The starting design was an antibody Fv modelled against the UPF0235 protein KKY_3248 from Devosiaceae, with its heavy and light chains side by side on one patch of the surface.

Target: MTGPTFYTLLADGARVGLRVTPNADANRIEGARIRADGACLLAVRVCAPPDKGAANTAVIALLAKALSLPKSALTLASGQTSRTKVILVRGEPGPLFSALESLAAR

Starting design: VH: EVQLVQSGAEVKKPGESLKISCKGSGYTVTNNYIGWVRQMPGKGLEWMGFIDLDNSYTNYAPSFQGQVTISADKSISTAYLQWSSLKASDTAMYYCARVGGFSEDDKGFSWGQGTLVTVSS VL: DIQMTQSPSSLSASVGDRVTITCRASQSINKFLAWYQQKPGKAPKLLIYAANRLLSGVPSRFSGSGSGTDFTLTISSLQPEDFATYYCQQLYSYPRTFGQGTKVEIK

This is the structural model for those sequences.
């Protein structure tokens, strides 16, 4: 692992930090971004409006598809009303690491 | 410092039930997963599965699925390995260990001392 | 399941020798590999995590290398206390399989 990363591996999954842009022109994962404070987040754009539920649902669907996991494996852990969100992902850490690293490079 | 203390050696007959324990003590910073490992006499290490002490999520190696039950009591930081009906082939040393290996903070550096289970007629 | 194959199964070496033990995974496990030392009658002890990270307190004569499918544990100058059986374990996916072990005997 080189450089900061937007996720933490767990024995049963990963914690994934996101920076979400709602009301975008497309649903898209745009790779890892480092904020001025040094935090590393996965940049994600969704067409859905920023209001409760709509953007969160779109983000979970987009991330689940990108990781090839069912939506039920993903849970919004924090950031219900924030553009900075944390998603808990259940799964095998090795395959998750590989998939998450491929998302970082976008 | 994290220590894992296992219950004492057991001598059993085929068909009997058994539940052995692995209790964590000392400071726990980042790692709340306990794995179970079998070592048959004179043989290597076999990974059996693990449990997340926080939410009781379990995972079993296929050869142990349905053969044992892994469980926990979070309130006393204890994981368990249980058989409903022992066989002679269950004779082995059983270790518990912290599951990790991703970073120094979550590495599996703490193993229990082992519980010898002997099953004979 | 990912199969982990260690080589050799056993070896004899003299104090001071460089010892190399290899571990091969049946598919890529990236760097998700640990090495353990087990002495007779004792629980295993972690030596190396993440393929090449030496645990604090482990002597610097131990080192690990590799990624993907091929991994190596090296003891640069074998000491009498290094008589033990060594295991690799993959932590990439479930089940977290061990290699079959390598017994190191001091001549």
């Amino acid at each position: 692992m080189t450089g900061p990363t937007f996720y933490t591996l767990l024995a049963d999954g990963a914690r994934v930090g996101l920076r979400v842009t709602p009301n975008a022109d497309a649903n898209r994962i745009e790779g890892a971004r480092i904020r001025a404070d040094g935090a590393c987040l996965l940049a994600v754009r969704v067409c859905a409006p920023p209001d409760k539920g709509a953007a969160n649902t779109a983000v979970i669907a987009l991330l689940a598809k990108a990781l090839s996991l069912p939506k039920s494996a993903l849970t919004l852990a924090s950031g219900q009303t924030s553009r900075t969100k944390v998603i808990l992902v259940r799964g095998e850490p090795g395959p998750l690491f590989s998939a998450l690293e491929s998302l970082a490079a976008r | 410092e994290v220590q894992l203390v296992q219950s004492g050696a057991e001598v059993k007959k085929p068909g009997e039930s058994l539940k052995i324990s692995c209790k964590g003590s000392g400071y726990t910073v980042t790692n709340n997963y306990i794995g179970w490992v079998r070592q048959m006499p004179g043989k290597g290490l076999e990974w059996m599965g693990f449990i997340d002490l926080d939410n009781s999520y379990t995972n079993y190696a296929p050869s142990f699925q349905g053969q044992v039950t892994i469980s926990a009591d979070k309130s006393i930081s204890t994981a368990y390995l249980q058989w409903s009906s022992l066989k002679a082939s269950d004779t082995a040393m059983y270790y518990c260990a912290r599951v990790g290996g991703f970073s120094e903070d979550d590495k599996g550096f703490s193993w229990g001392q082992g519980t010898l289970v002997t099953v004979s007629s | 399941d990912i199969q982990m194959t260690q080589s050799p199964s056993s070896l004899s070496a003299s104090v001071g020798d460089r010892v190399t033990i290899t571990c091969r995974a049946s598919q890529s496990i990236n760097k998700f590999l640990a090495w353990y030392q087990q002495k007779p009658g004792k629980a295993p002890k972690l030596l190396i995590y993440a393929a090449n990270r030496l645990l604090s307190g482990v002597p610097s004569r131990f080192s690990g290398s590799g990624s993907g499918t091929d991994f190596t544990l090296t003891i640069s100058s074998l000491q009498p206390e290094d008589f033990a059986t060594y295991y690799c374990q993959q932590l990439y996916s479930y089940p977290r399989t061990f290699g079959q072990g390598t017994k190191v005997e001091i001549k």

Nothing was measured here: every structure and outcome came from prediction. Numbering is sequential along each chain; H: and L: mark the antibody's heavy and light chains, and unprefixed residues belong to the target.

The heavy chain covered the Ala11–Asp12 loop. H:Tyr33 hydrogen-bonded to Asp12, H:Asp52 sat near that same acid, and H:Tyr57 spanned Asp12 and Arg90. The light chain met the helix beginning at Pro93, itself touched by H:Phe102. L:Phe32 lay against Leu9, Gly94 and Phe97, and L:Tyr92 made a main-chain hydrogen bond with Gly94. L:Tyr94 and L:Arg96 both bonded to the Ala11 backbone.

The first mutant, H:F102W with L:Y94W, was predicted to bind about as tightly as the starting design. H:Trp102 traded Pro93 for Leu9, while L:Trp94 gave up the Ala11 bond but spread over Asp12 and Gly91 and bonded to Glu92 through its backbone. Gains and losses may have cancelled, and the start remained the incumbent.

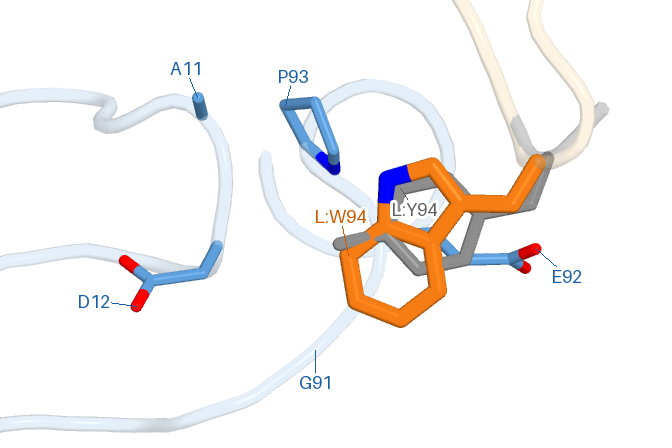
L:Y94W beside Ala11, Asp12 and Gly91–Pro93, with the old side chain gray, the new one orange and target residues blue. The close-ups each come from a single predicted structure, whose polar contacts are dashed; the text counts only contacts that most of the models share.

The binder bearing L:F32D, L:Y92R and L:Y94L was expected to stick far worse than the incumbent. It had no reliable pose, so contacts could not explain the result. Three interface rings had gone at once, two replaced by charges, which would plausibly suit the nonpolar helix poorly.

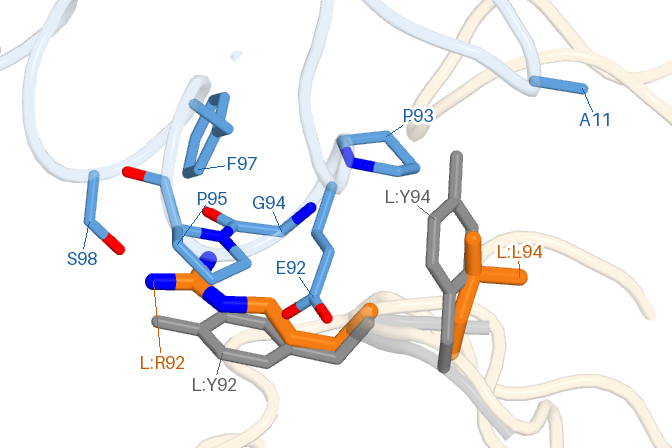
L:Y92R and L:Y94L laid onto the earlier pose, near Ala11, Glu92, Gly94 and Pro95.

The model estimated that H:D52N, L:N30L and L:Y92W together boosted binding. H:Asn52 hydrogen-bonded to Asp12, turning a likely repulsion into an attraction. L:Leu30 settled against Phe97, which the asparagine had only grazed, and L:Trp92 kept the tyrosine's hold on Gly94 and Pro95. The first two changes made chemical sense, though neither was tested alone. Despite losing the bond from L:Arg96 to Ala11, this mutant became the incumbent.

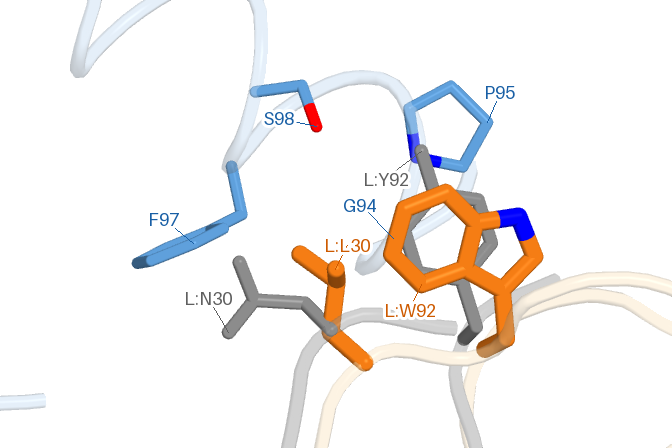
L:Y92W and L:N30L against Gly94, Pro95, Phe97 and Ser98.

The variant with L:W92Y and L:Y94N was predicted to bind more tightly than the incumbent. Restoring L:Tyr92 left that position's contacts unchanged. L:Asn94 preserved its predecessor's bonds to Ala11 and Glu92 and added another to Glu92, suggesting that a small polar group served well beside this acid. H:Phe50 also reached Ala11, and H:Phe102 reached Leu10. Both substitutions were carried forward.

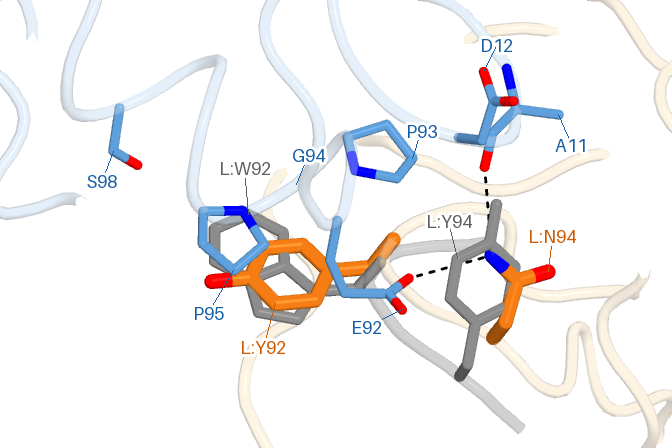
L:W92Y and L:Y94N with Ala11, Asp12 and Glu92–Pro95.

With H:Y57G, L:K31I and L:F32Y, the binder was expected to hold on far worse. Glycine removed the ring at H:57 that had rested on Asp12, and L:31 made no stable contact before or after. L:Tyr32 merely brushed Leu9 and Phe97, so its added hydroxyl may have fitted badly where phenylalanine had lain snugly.

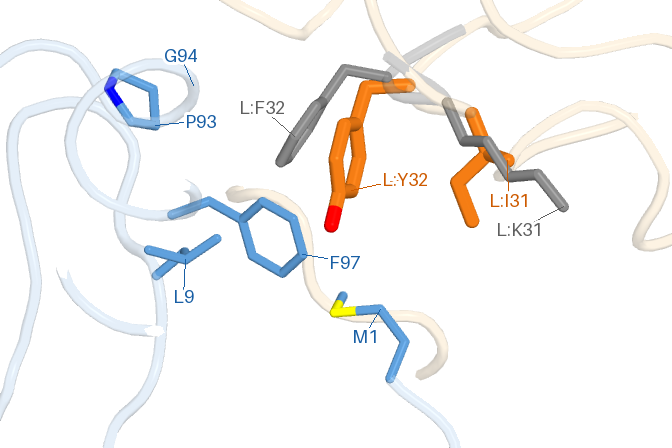
L:F32Y and L:K31I near Leu9, Gly94 and Phe97.

The model estimated that H:F50S, H:Y57I and L:L30Y left binding about unchanged. Both heavy-chain positions let go of the target, and H:Tyr33 lost its bond to Asp12. L:Tyr30, however, stayed on Phe97 and bonded to Ser98, while H:Phe102 gained a main-chain bond with Leu9. These gains perhaps compensated, but the incumbent stood.

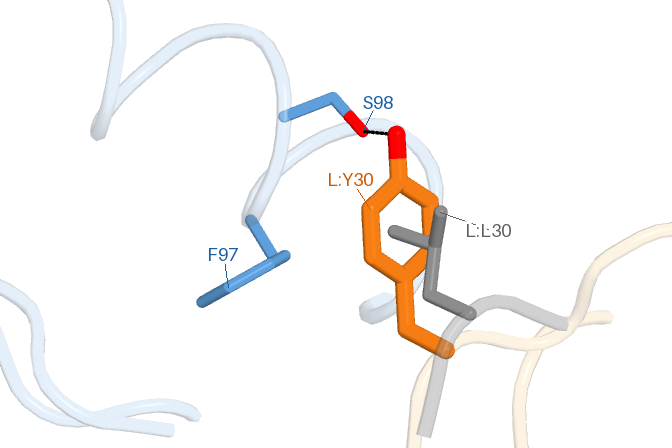
L:L30Y beside Phe97 and Ser98.

The mutant combining H:N55D, L:Y92W and L:N94S was predicted to bind more tightly. H:55 had made no lasting contact; as aspartate it formed a salt bridge with Arg90, despite lying near Asp12. L:Trp92 again matched the tyrosine's contacts. L:Ser94 kept only its backbone bond to Glu92, but L:Arg96 now paired with that acid and regained Ala11, perhaps given room by the smaller neighbour. The two salt bridges were a plausible source of the gain, and this became the incumbent.

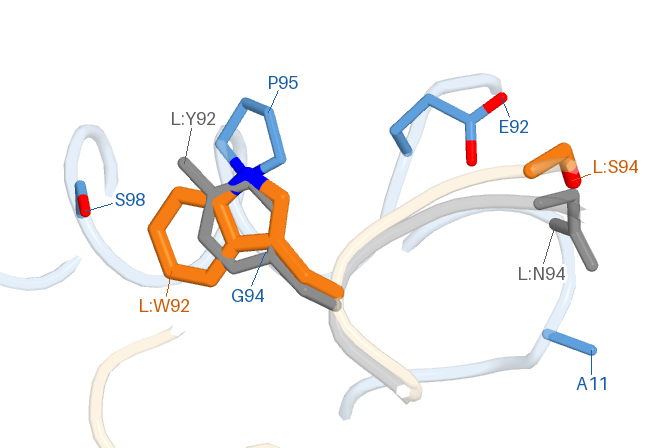
L:Y92W and L:N94S near Ala11, Glu92, Gly94 and Pro95.

The binder bearing L:F32Y, L:R53Y and L:L91I was expected to stick far worse. L:Phe32 had been nestled among Met1, Leu9, Gly94 and Phe97, and tyrosine again only skimmed Leu9 and Phe97. L:53 stayed clear of the target, and L:91 lost a faint touch on Pro93. Suspicion therefore fell mainly on L:32.

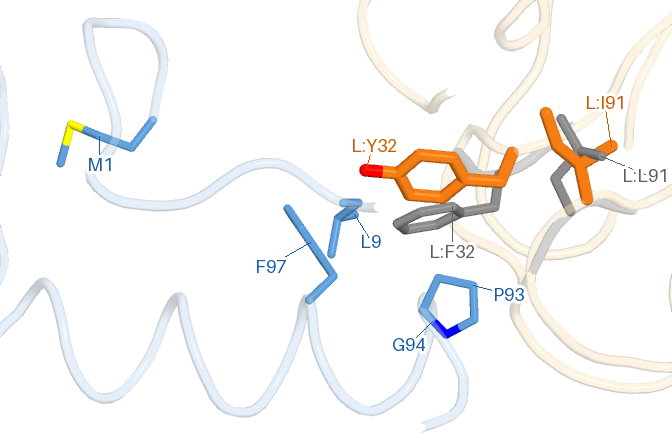
L:F32Y and L:L91I with Met1, Leu9, Pro93, Gly94 and Phe97.

By the model's estimate, H:V99I with L:F32H greatly diminished binding. Isoleucine, although larger, made less contact with Ala11 than H:Val99 had. L:His32 retained only Phe97 of its four partners, as if a smaller, more polar ring could not cover that greasy patch.

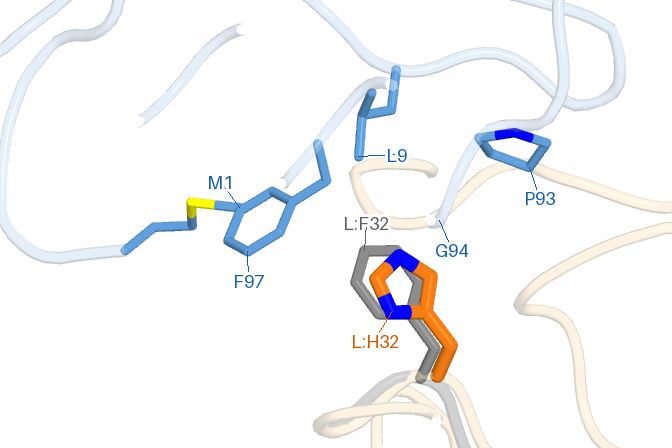
L:F32H among Met1, Leu9, Gly94 and Phe97.

The variant carrying H:F102V, L:W92G and L:S93H was predicted to bind far less tightly. H:Val102 kept Leu9 and Pro93 but lost Leu10 and Ala11. L:Gly92 preserved the main-chain bond to Gly94 yet had no side chain to cover the helix. L:His93 moved from Glu92 to Pro95, and the L:Arg96 salt bridge disappeared. Any of these losses could have contributed.

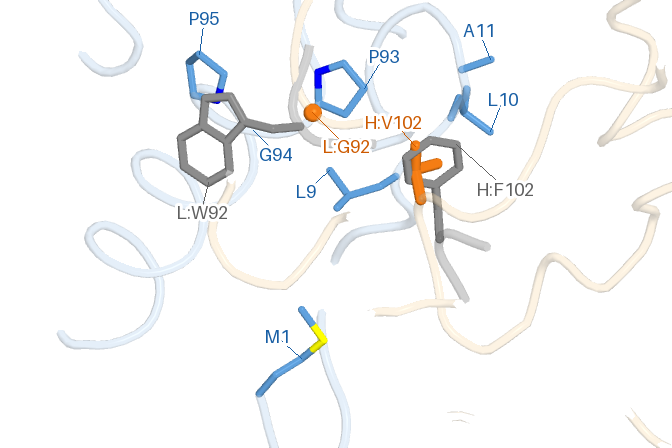
H:F102V and L:W92G near Leu9–Ala11 and Pro93–Pro95.

With L:F32Y, L:W92H and L:S93N, the binder was again expected to stick far worse than the incumbent. L:His92 and L:Asn93 reproduced their predecessors' contacts, whereas L:Tyr32 held only Leu9. This strengthened the inference that a hydroxyl was unwelcome at L:32.

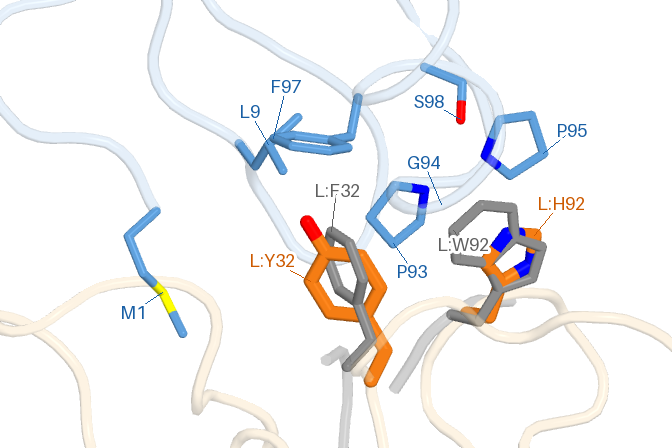
L:W92H and L:F32Y beside Leu9, Gly94, Pro95 and Phe97.

The model estimated that H:N59L, H:F102Y and L:S94T made little difference to binding. H:59 stayed at the fringe of Glu92, and L:Thr94 added a hydrogen bond to that acid. H:Tyr102 kept all four partners of the phenylalanine, so this site apparently had room for a hydroxyl. None was retained.

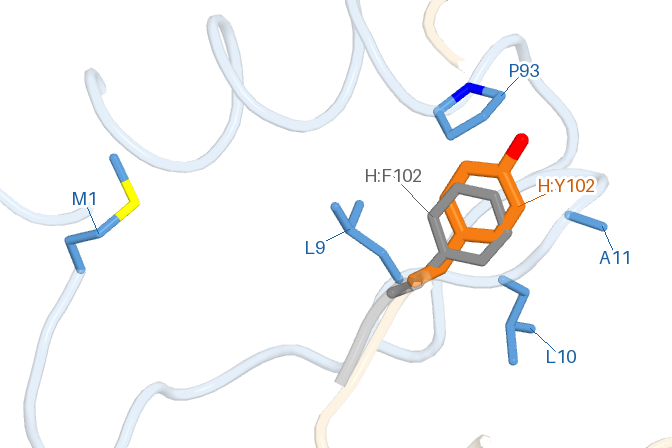
H:F102Y against Leu9, Leu10, Ala11 and Pro93.

The double mutant H:N52S, H:Y57T was predicted to bind far less tightly. Serine lost the Asp12 bond, threonine reached neither Asp12 nor Arg90, and the pose shifted, taking H:Tyr33 off its loop and over to Arg90 and Gly91. Since an earlier mutant had coped without the ring at H:57, losing H:Asn52 as well may have been what unseated the chain.

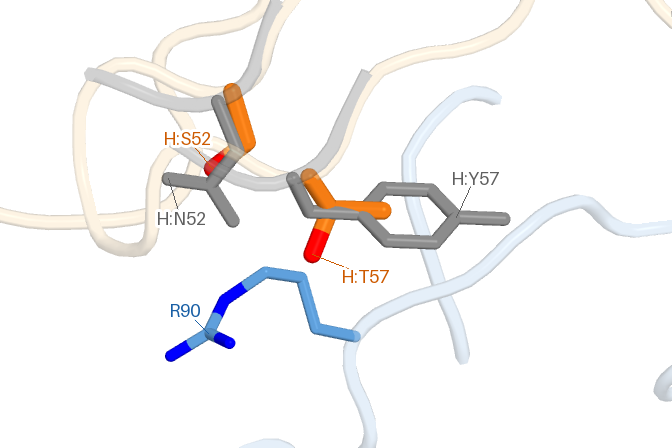
H:N52S and H:Y57T near Arg90, with the old binder laid onto the new pose.

The binder bearing H:Y33N and L:F32V was expected to stick far worse. H:Asn33 still bonded to Asp12 but lost Leu10, while L:Val32 scarcely reached Phe97 and nothing else. The pose moved, and H:Phe102 left Leu10 and Ala11. Nonpolar character without sufficient size seemed inadequate at L:32.

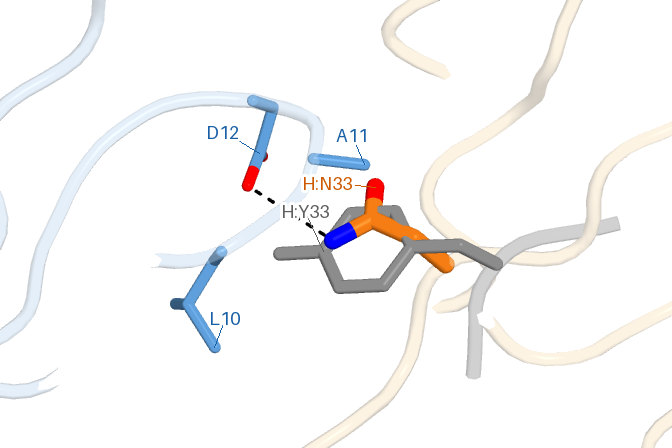
H:Y33N beside Leu10, Ala11 and Asp12.

In the model, H:F50M with H:F102V left binding about where it was, and the incumbent stayed. Methionine took over the ring's contacts with Ala11 and Asp12, and valine gave up only Ala11. Neither position seemed to need an aromatic, which suggested that the earlier loss involving H:F102V owed more to L:W92G or L:S93H.

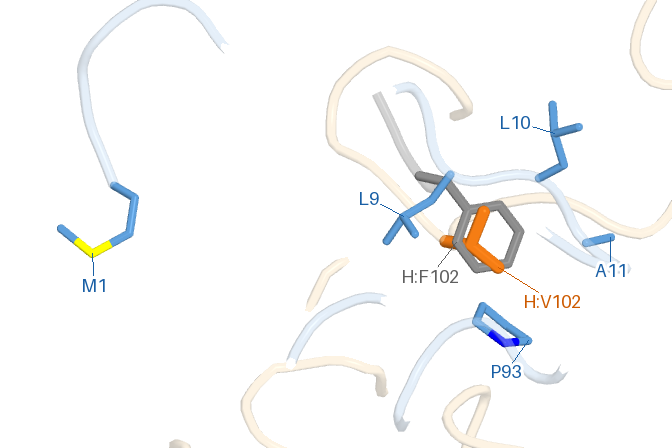
H:F102V with Leu9, Leu10, Ala11 and Pro93.

The variant with H:F50R and L:R53G was predicted to bind far less tightly. L:53 had no steady contact either way. H:Arg50 abandoned Ala11 and Asp12 for a salt bridge with Glu92, the pose shifted, and H:Tyr33 came off Leu10–Asp12. The new ion pair apparently came at the expense of a better arrangement.

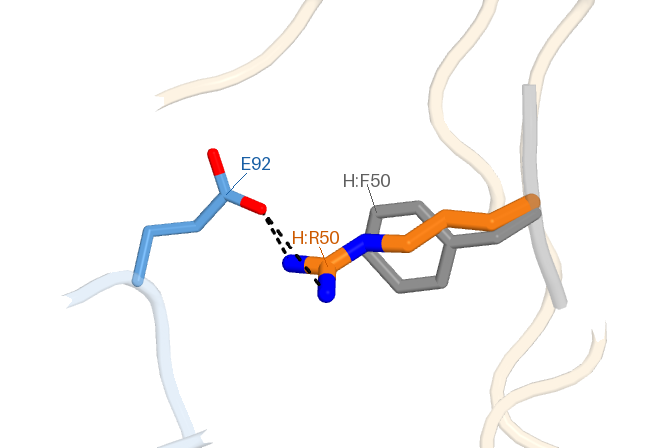
H:F50R and Glu92, with the old binder laid onto the new pose.

Given H:Y33W, H:F50Y and L:R96T, the binder was expected to hold on far worse. H:Trp33 stayed over Leu10 and Ala11 but lost the Asp12 bond, and H:Tyr50 kept only Asp12. L:Thr96 reached none of the arginine's partners, Ala11, Glu92 and Pro93. Losing polar links to both acids probably mattered.

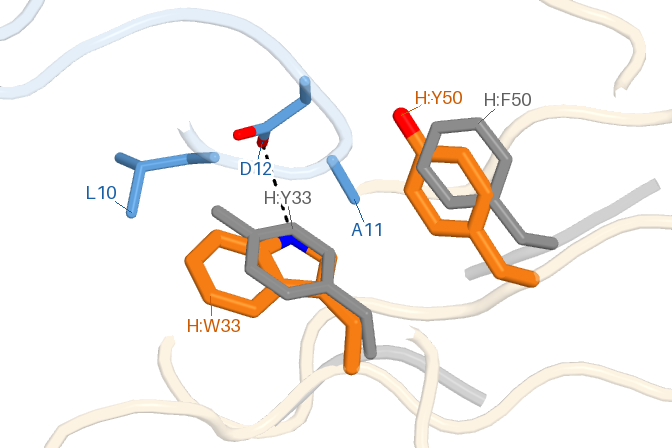
H:Y33W and H:F50Y over Leu10, Ala11 and Asp12.

The model estimated that H:Y57E with L:R96W sharply diminished binding. It found no dependable pose, so any explanation was conjecture: glutamate would bring another acid near Asp12, and tryptophan could not replace the arginine's salt bridge with Glu92.

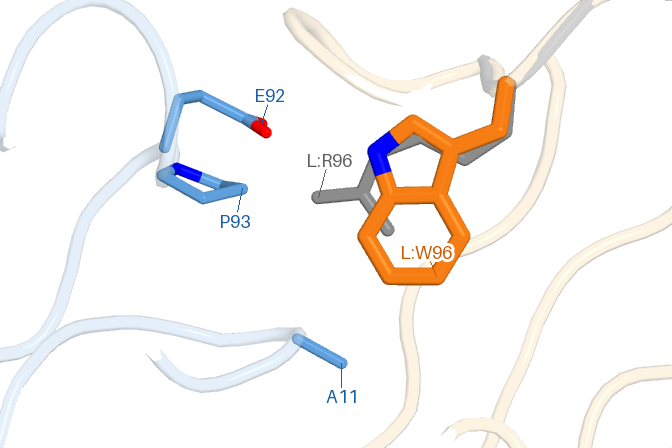
L:R96W laid onto the earlier pose, near Ala11, Glu92 and Pro93.

The best design overall thus carried H:D52N, H:N55D, L:N30L, L:Y92W and L:Y94S. It had a confidently modelled interface and was predicted to bind far better than the start.

Final design: VH: EVQLVQSGAEVKKPGESLKISCKGSGYTVTNNYIGWVRQMPGKGLEWMGFINLDDSYTNYAPSFQGQVTISADKSISTAYLQWSSLKASDTAMYYCARVGGFSEDDKGFSWGQGTLVTVSS VL: DIQMTQSPSSLSASVGDRVTITCRASQSILKFLAWYQQKPGKAPKLLIYAANRLLSGVPSRFSGSGSGTDFTLTISSLQPEDFATYYCQQLWSSPRTFGQGTKVEIK

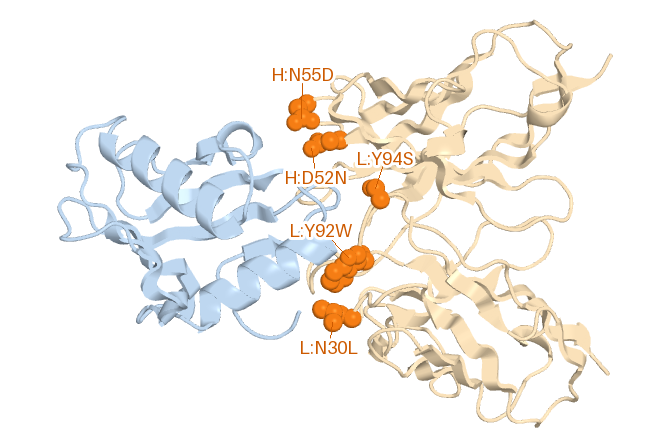
The final complex, with the target pale blue, the binder pale orange and side chains that differ from the start as orange spheres.

Taken together, the predictions favored nonpolar cover for Leu9 and the helix, with matched polar partners for the charges nearby. Phenylalanine at L:32 was the clearest preference: every mutant replacing it fared far worse, though always alongside other substitutions. The helix was also well served by leucine at L:30 and tyrosine or tryptophan at L:92. Asp12 was best met by the hydrogen-bonding H:Tyr33 and neutral H:Asn52, Arg90 by H:Asp55 and H:Tyr57, and Glu92 by L:Arg96 with a small polar residue at L:94. H:50 and H:102 accepted several largely nonpolar side chains. The changes to avoid were shrinking L:32 or making it polar, stripping the side chain from L:92, putting an acid at H:52 or arginine at H:50, and giving up L:Arg96.